Student: The target is a single-stranded DNA-binding protein from a Lentimicrobiaceae bacterium.

Target sequence: MGTLENSVQLIGRPGNDPEVRTVGNRKLARFSLATNDHYYNDNHELETSTSWHNIVAWGKIAESVEKHVKKGKKIAIEGRLRTRVYEKDGKKNYITEITVNEFLLIDYTSEETETDNKQ

Starting nanobody, numbered sequentially along the chain: QVQLQESGGGLVQAGGSLRLSCAASGSDIRYNPSGWYRQAPGKQRELVAAIYDDDDTDYANSVKGRFTISRDNAANTVYLQMNSLKPEDTAVYYCNVDVLYPGLGHDDYWGQGTQVTVSS

Structure prediction before any mutation:
């Protein structure tokens, strides 16, 4: 669990299977995560607003992400925000990412509920 | 585009020290992973030291305790302090910055290399 100064908890669905590569000596895994916000508008109609989050995992957490995180399969994450600067096409740009401290799979498939995990 | 300019290489006697610098222009490289690699004649390029977005570091076993990677975010520069140099450290040293973009894109940037020669 991270500190209250910088802690993010999200439950949502990945928009892509993780992209995995090695950077330096460490595995890096990245994916997008969709979260939905449900609210009623001024006409009392239910609306949904989707937010997309940039998720980053390093090292052993990236290995676990590669193995277990799949597009569309609901997960919970806890991590921290980091904002980076990059330049492209002559313009300075900012990206805010969530670096994963831990995650938990929420959706099971029938294969994941088979009992071989007793080890 | 990110341009990396390396400096600080040269000829040094065994036991000596050098400080390599890698100044980035065209982009702010703060919090992007960066590293130093080297390539000796007839060998493949190998990682020497890496510094990650959280300032954690990795070193090749052959340089642990002798080399220190650091960065100066105000100067937009990555450094390699090389102490207790050995003839086996002779190589061309390359700076690398891995700039990560939204949408899973990235660019690897490399300097042109700086020669380090350690005489016995």
């Amino acid at each position: 669990m991270g500190t209250l100064e910088n802690s993010v908890q999200l439950i949502g669905r990945p928009g892509n299977d993780p992209e995995v590569r090695t950077v330096g000596n460490r595995k890096l895994a990245r994916f997008s995560l969709a979260t939905n916000d449900h609210y009623y508008n001024d006409n009392h109609e239910l609306e949904t607003s989707t937010s997309w989050h940039n998720i980053v995992a390093w090292g052993k957490i990236a290995e676990s992400v590669e193995k277990h995180v799949k597009k569309g399969k609901k997960i919970a994450i806890e991590g921290r925000l980091r904002t980076r600067v990059y330049e492209k096409d002559g313009k300075k740009n900012y990206i805010t990412e969530i670096t994963v401290n831990e995650f938990l799979l929420i959706d099971y498939t029938s294969e994941e509920t088979e009992t071989d995990n007793k080890q | 585009q990110v341009q990396l300019q390396e400096s600080g290489g040269g000829l040094v006697q065994a036991g000596g020290s050098l400080r390599l610098s890698c100044a980035a222009s065209g982009s702010d490289i703060r919090y992007n992973p960066s590293g130093w690699y080297r390539q000796a004649p007839g060998k493949q390029r190998e990682l020497v030291a890496a510094i990650y977005d959280d300032d954690d570091t990795d070193y090749a076993n052959s340089v642990k305790g002798r080399f220190t990677i650091s960065r100066d975010n105000a100067a937009n520069t990555v450094y390699l302090q090389m102490n207790s140099l050995k003839p086996e450290d002779t190589a061309v040293y390359y700076c690398n910055v891995d700039v990560l973009y939204p949408g899973l894109g990235h660019d690897d940037y490399w300097g042109q290399g700086t020669q380090v020669t350690v005489s016995s």

All structures and effects here are computed, not measured by experiment.

How does I29V+Y52W look for binding?

Tutor: Promising: predicted binding improves. In the binder's CDR2, Y52 lies against target R26 and W58 and hydrogen-bonds to the backbone of N25. W52 gives up that bond but also reaches V23, so its broader ring may suit this patch. Nearby, binder D53 gains a salt bridge to target R82. CDR1 position 29 has no lasting contact either way, though its contribution can't be separated. Both substitutions enter the baseline.

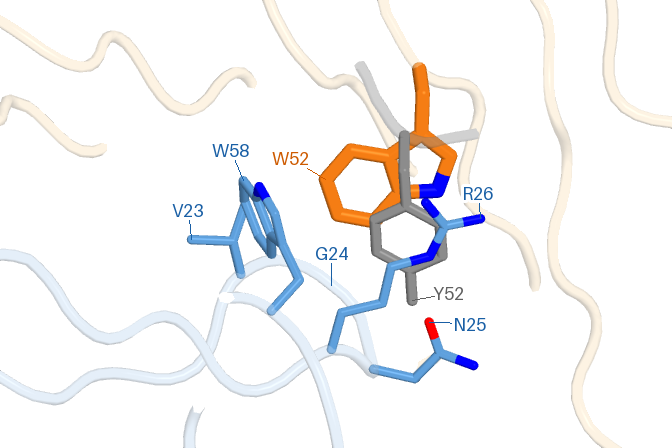
Y52W beside target V23, N25, R26 and W58, with the old side chain gray, the new one orange and target residues blue. Only one of the repeated predictions is pictured each time, with dashes for its possible hydrogen bonds; the text follows the consensus of the predictions, so the two can differ.

Student: What's the effect of D98W+Y101H on binding?

Tutor: Negative, as predicted. Both positions are in CDR3. W98 touches target V23 and G24 but cannot replace the salt bridge from D98 to target R21. H101 keeps the backbone hydrogen bond to target R30 while losing the tyrosine's contact with Y86 and K88. Either loss could matter, and the baseline stays.

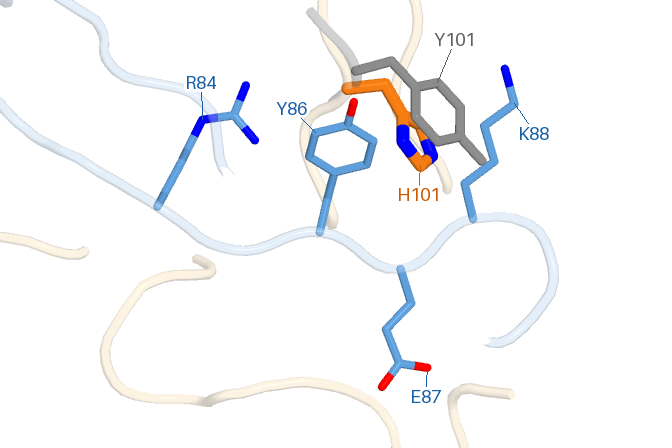
Y101H with target R84, Y86, E87 and K88.

Student: How would you characterise the impact of Y31K+H106G on the bound state?

Tutor: The modelled bound state is greatly destabilised, with no reliable pose. In the baseline, CDR1's Y31 rests on target V85, and CDR3's H106 lies against and hydrogen-bonds to target R21. Glycine removes that side chain, while lysine brings positive charge toward an already basic surface. Either is a plausible cause.

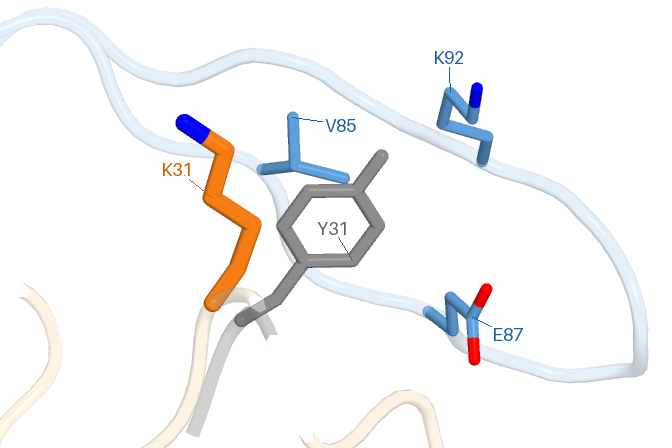
Y31K overlaid on the baseline pose, near target V85, E87 and K92.

Student: Does D98L+P102F make a better or a worse binder?

Tutor: A worse one, by prediction. L98 still touches target V23 but has no charge to pair with R21. In CDR3, P102 sits against target Y86 and I95; F102 keeps I95 and meets Y86 through a backbone hydrogen bond instead. The missing salt bridge is a suspect again.

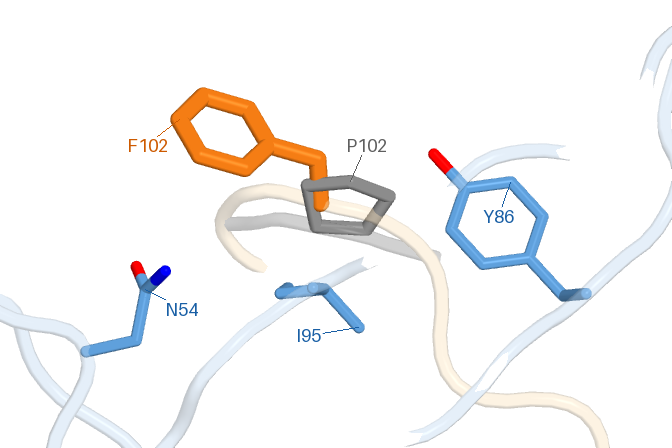
P102F with target N54, Y86 and I95.

Student: If the S27G+Y101N mutant were made, would it lose grip on the target?

Tutor: Yes, its grip is expected to loosen greatly. CDR1's S27 only grazes target E87, and glycine has no lasting contact. N101 still touches target Y86 but loses K88 and the backbone bond to R30. The missing ring seems the likelier cause, although glycine could also loosen CDR1.

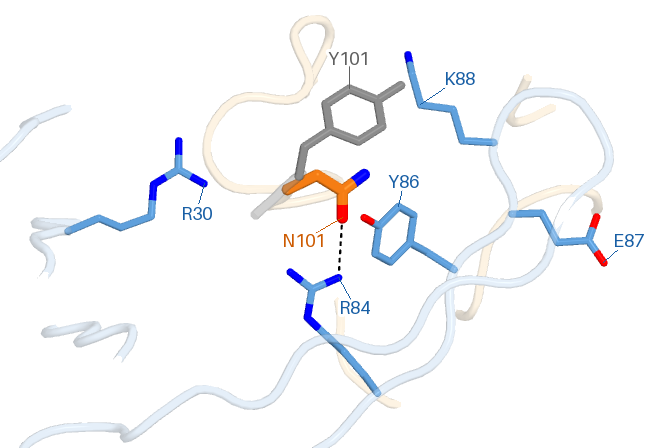
Y101N with target R30, R84, Y86, E87 and K88.

Student: How does Y101F+L104F look for binding?

Tutor: Poor; predicted binding deteriorates. F101 preserves the tyrosine's contacts. In CDR3, L104 lies against target E19 and R30, with a backbone hydrogen bond to the latter. F104 instead touches N16, E19 and F31, letting go of R30. That suggests the bulky ring pulls the loop out of place, though the lost hydroxyl at 101 may also count.

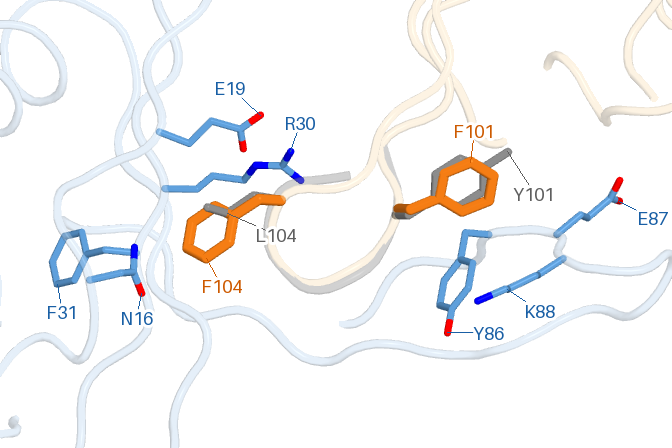
Y101F+L104F with target N16, E19, R30, F31, Y86 and K88.

Student: What does L100K+Y101G do to binding?

Tutor: Negative, and strongly so in the prediction, which finds no trustworthy pose. CDR3's L100 normally touches target L28 and bonds through its backbone to R84. Lysine would put a positive charge near target arginines, while glycine strips away the ring that rests on target Y86 and K88.

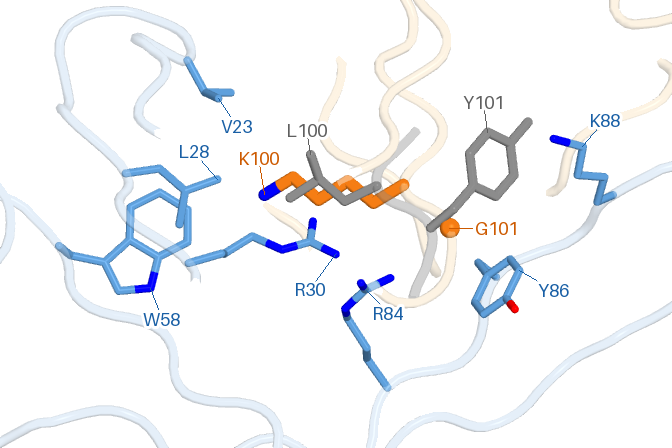
L100K+Y101G with target L28, R30, R84, Y86 and K88.

Student: What is the impact of P102T+L104A on the bound state?

Tutor: It is predicted to be severely destabilised, and no dependable arrangement emerges. Threonine replaces the rigid proline against target Y86 and I95, and alanine shortens the side chain reaching E19 and R30. Lost surface or an altered loop shape could be responsible.

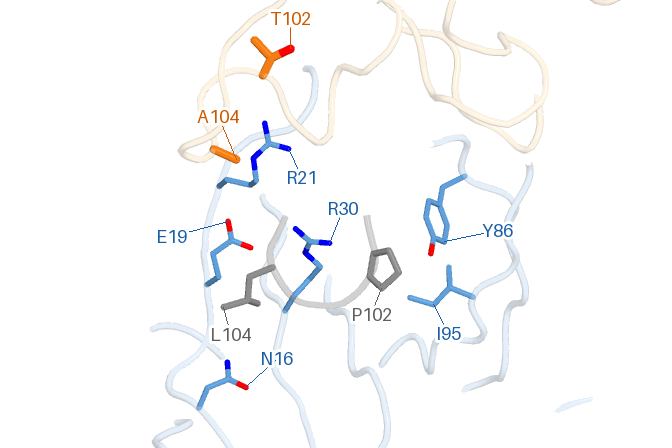
P102T+L104A overlaid on the baseline pose, near target E19, R30, Y86 and I95.

Student: Does P102G+L104N give a better or a worse binder?

Tutor: A better binder, according to the prediction. G102 gives up proline's nonpolar contacts but forms a backbone hydrogen bond to target Y86. N104 keeps the contact with target E19 and the backbone bond to R30, and binder Y101 adds a backbone bond to target R84. Glycine's flexibility may let the loop settle against the target's strands, though neither substitution is tested alone. Both join the baseline.

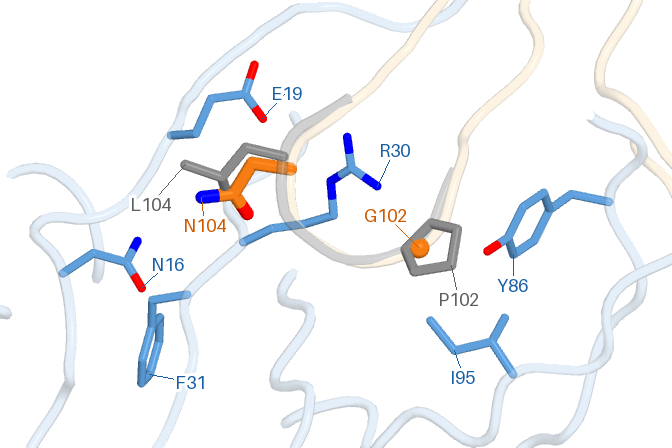
P102G+L104N with target E19, R30, Y86 and I95.

Student: Would D98Q+Y101N loosen the grip?

Tutor: Yes, sharply, in a prediction that gives no credible pose. Glutamine is polar but uncharged, so it cannot reproduce the salt bridge to target R21. Asparagine removes the ring lying on target Y86 and K88, at a position whose backbone now bonds to both R30 and R84.

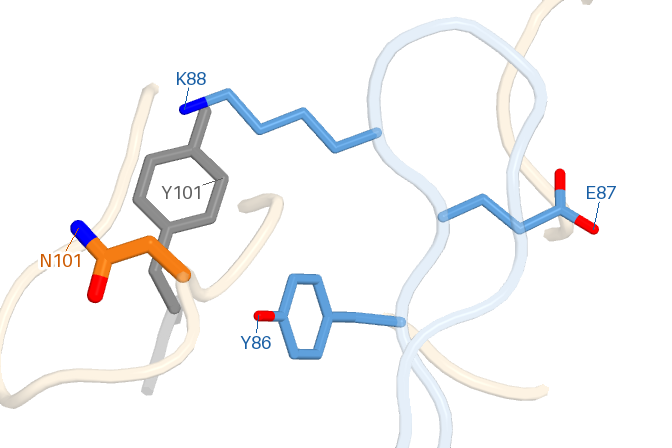
Y101N beside target Y86, E87 and K88.

Student: How does P33W+D58W+L100W look?

Tutor: Very poor; predicted binding deteriorates and the pose becomes uncertain. In the baseline, CDR1's P33 touches target V23, CDR2's D58 touches N25 and pairs with R26, and L100 meets L28. These tryptophans remove a favorable charge and may crowd the interface, but I can't single one out.

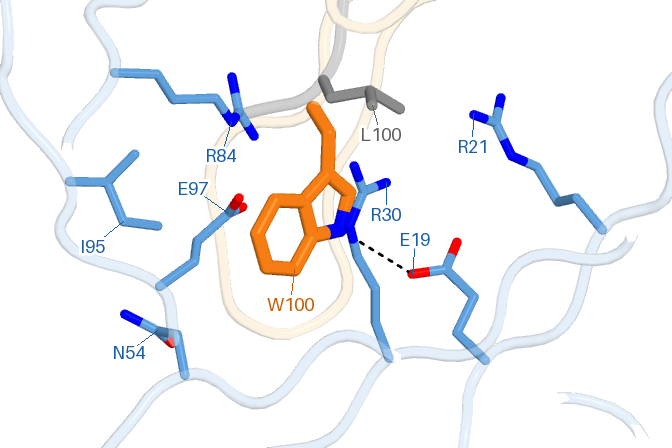
L100W among target R21, R30, R84 and I95.

Student: What's the effect of D56G+Y101N?

Tutor: Negative, with a large predicted loss. CDR2's D56 forms a salt bridge to target R26, whereas glycine makes no lasting contact. N101 retains target Y86 and the backbone bond to R30 but loses K88 and the bond to R84. Y101N has now fared badly with three different partners, which suggests it is costly itself.

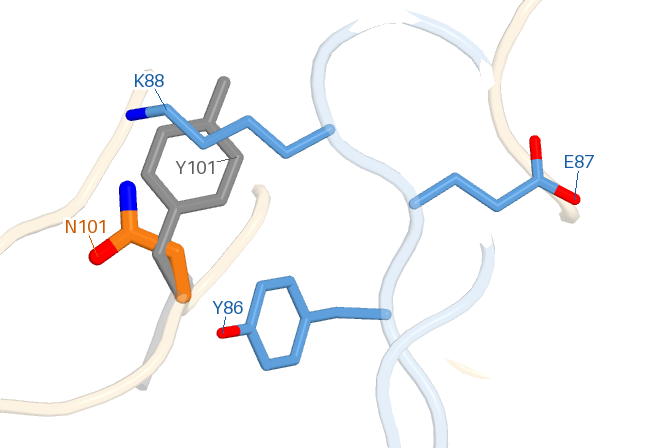
Y101N and target Y86, E87 and K88.

Student: How would you characterise the bound state with D58R+G105K?

Tutor: Destabilised, in the model. R58 still touches target N25, but the salt bridge to R26 is gone, with a positive charge in place of the negative one. In CDR3, K105 keeps glycine's backbone bond to target R30. The charge reversal is the clearer explanation, although both substitutions add positive charge near arginines.

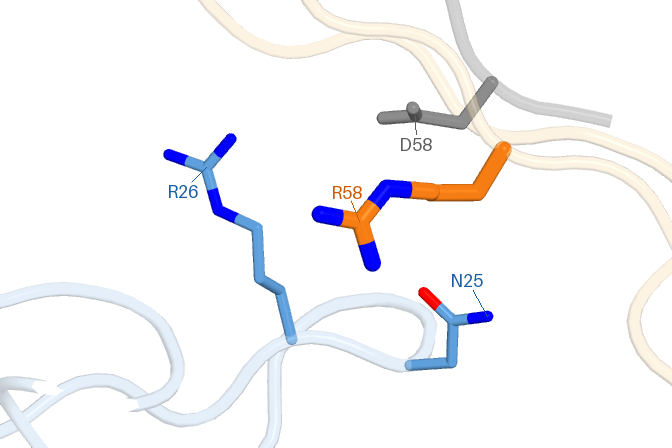
D58R beside target N25 and R26.

Student: Is Y31E+N104D a better or a worse binder?

Tutor: A much worse one by prediction, without a convincing pose. In this baseline, Y31 touches target V85 and K92 and hydrogen-bonds to the lysine. Glutamate loses the ring and may clash in charge with target E87, while D104 would sit beside target E19. Even a basic surface has acidic spots.

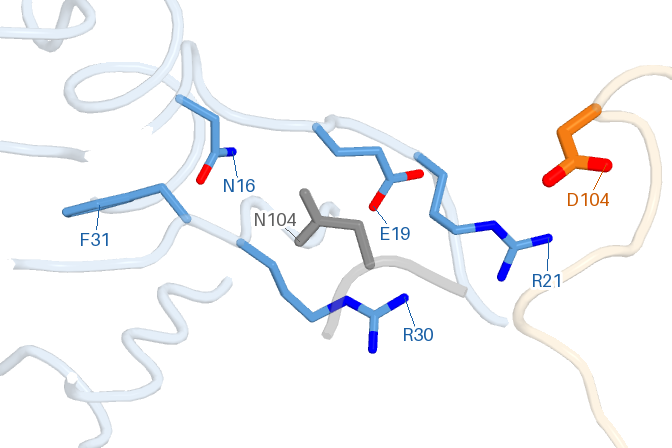
N104D overlaid on the baseline pose, near target N16, E19, R21 and R30.

Student: Would the Y31L+L100F mutant lose grip?

Tutor: Yes, its predicted grip loosens greatly, and its placement is unreliable. L31 cannot make tyrosine's side-chain hydrogen bond to target K92. F100 puts a larger, stiffer group where leucine meets target L28, possibly disturbing the backbone bond to R84. Staying hydrophobic is apparently not enough.

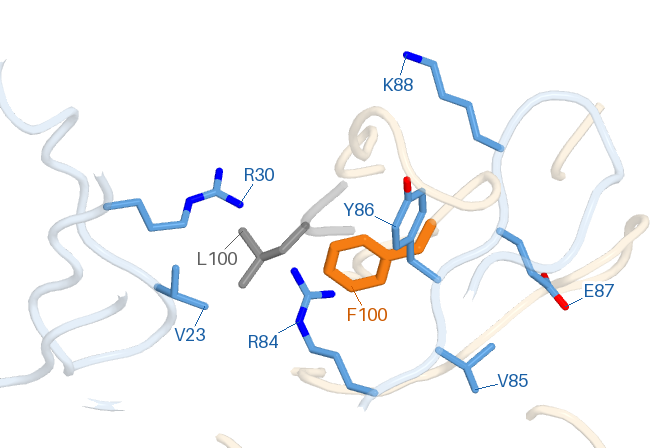
L100F overlaid on the baseline pose, near target V23, R30, R84 and Y86.

Student: How does V99S+Y101L look for binding?

Tutor: Very poor; predicted binding falls away, leaving no well-defined pose. CDR3's V99 only brushes target E87, so any cost of serine may lie in the loop's own support. L101 lacks the flat ring that spans target Y86 and K88.

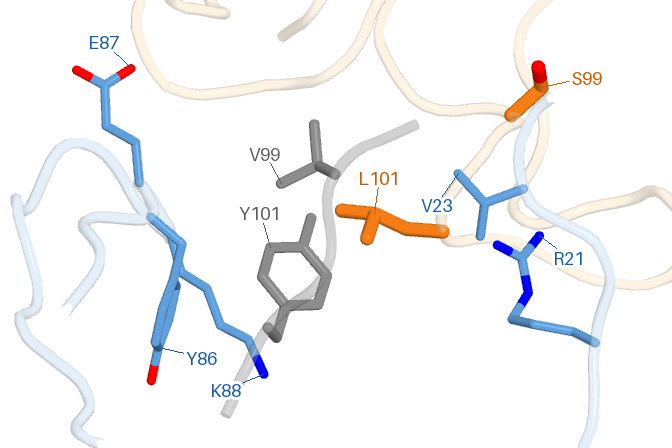
V99S+Y101L overlaid on the baseline pose, near target Y86, E87 and K88.

Student: And the effect of D53W+D98M+L100D?

Tutor: Negative, the prediction says. W53 lies against target W58, R82 and R84 but forfeits the salt bridge to R82. M98 keeps target V23 and loses the bridge to R21. D100 leaves target L28 and pairs with R21, R30 and R84, yet binder Y101 loses its backbone bonds to R30 and R84. The new charge pairs apparently don't repay those losses.

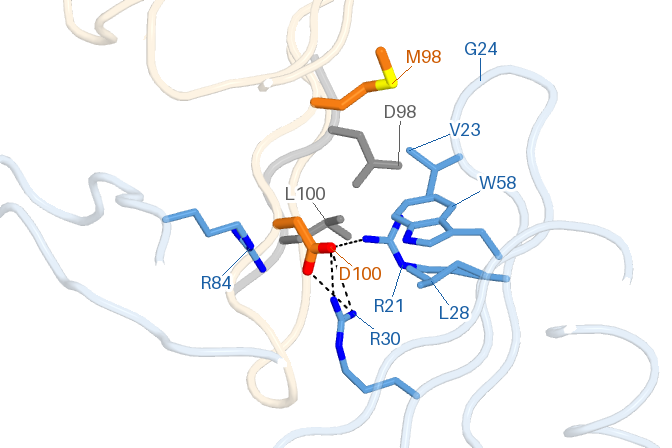
D98M+L100D with target R21, V23, L28, R30 and R84.

Student: What is the impact of R30I+P33M+N104L on the bound state?

Tutor: The modelled bound state is stabilised. The binder's own R30, in CDR1, has no lasting contact, and I30 just grazes target V85. M33 touches target V23, as proline does. Restored L104 leaves target E19 and lies against target R30, keeping the backbone bond.

CDR1 also rearranges: binder S27 hydrogen-bonds to target E87, D28 pairs with K92, and V29 meets V85, while Y31 comes away from V85 and K92. That shift, or shedding a positive charge, may help, but no substitution can be credited alone. All three are kept.

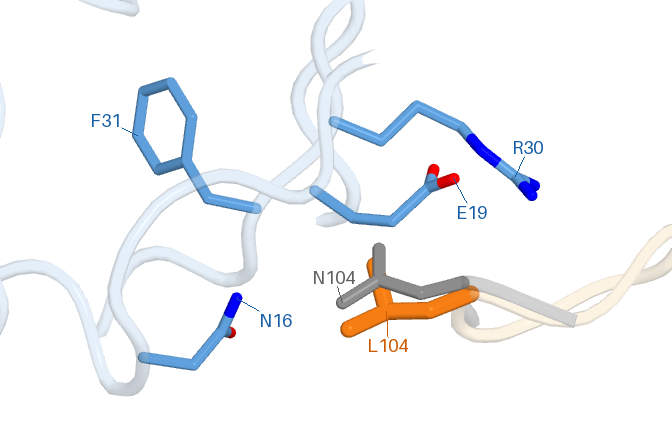
N104L with target N16, E19, R30 and F31.

Student: Which design is best overall?

Tutor: That last mutant, predicted to bind far better than the start, with a confidently modelled interface. It carries I29V+R30I+P33M+Y52W+P102G, with position 104 back at leucine.

Final sequence: QVQLQESGGGLVQAGGSLRLSCAASGSDVIYNMSGWYRQAPGKQRELVAAIWDDDDTDYANSVKGRFTISRDNAANTVYLQMNSLKPEDTAVYYCNVDVLYGGLGHDDYWGQGTQVTVSS

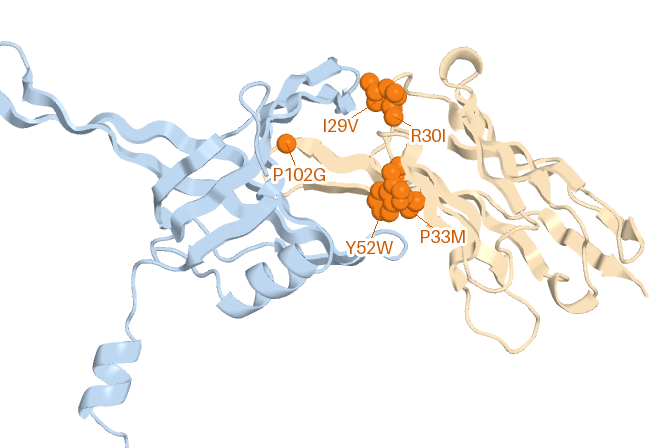
The final complex, with the target pale blue, the binder pale orange and side chains that differ from the start as orange spheres.

Student: So what does this target want from a binder?

Tutor: The predictions favor a CDR3 whose backbone, at positions 100 to 102, 104 and 105, hydrogen-bonds to target R30, R84 and Y86. They favor leucine at 100, tyrosine at 101 against target Y86 and K88, glycine at 102, and leucine or asparagine at 104.

Around that loop, they favor acids facing the target's basic residues: binder D98 with R21, D53 with R82, D56 and D58 with R26, and D28 with K92. The best design also covers target V23 with W52 and M33, and V85 with V29.

They disfavor giving up those acids, replacing Y101, adding bulky rings at 100 or 104, and placing like charges together. Since every mutant combines substitutions, these preferences are inferences, best supported where the pattern recurs, as at binder positions 98 and 101.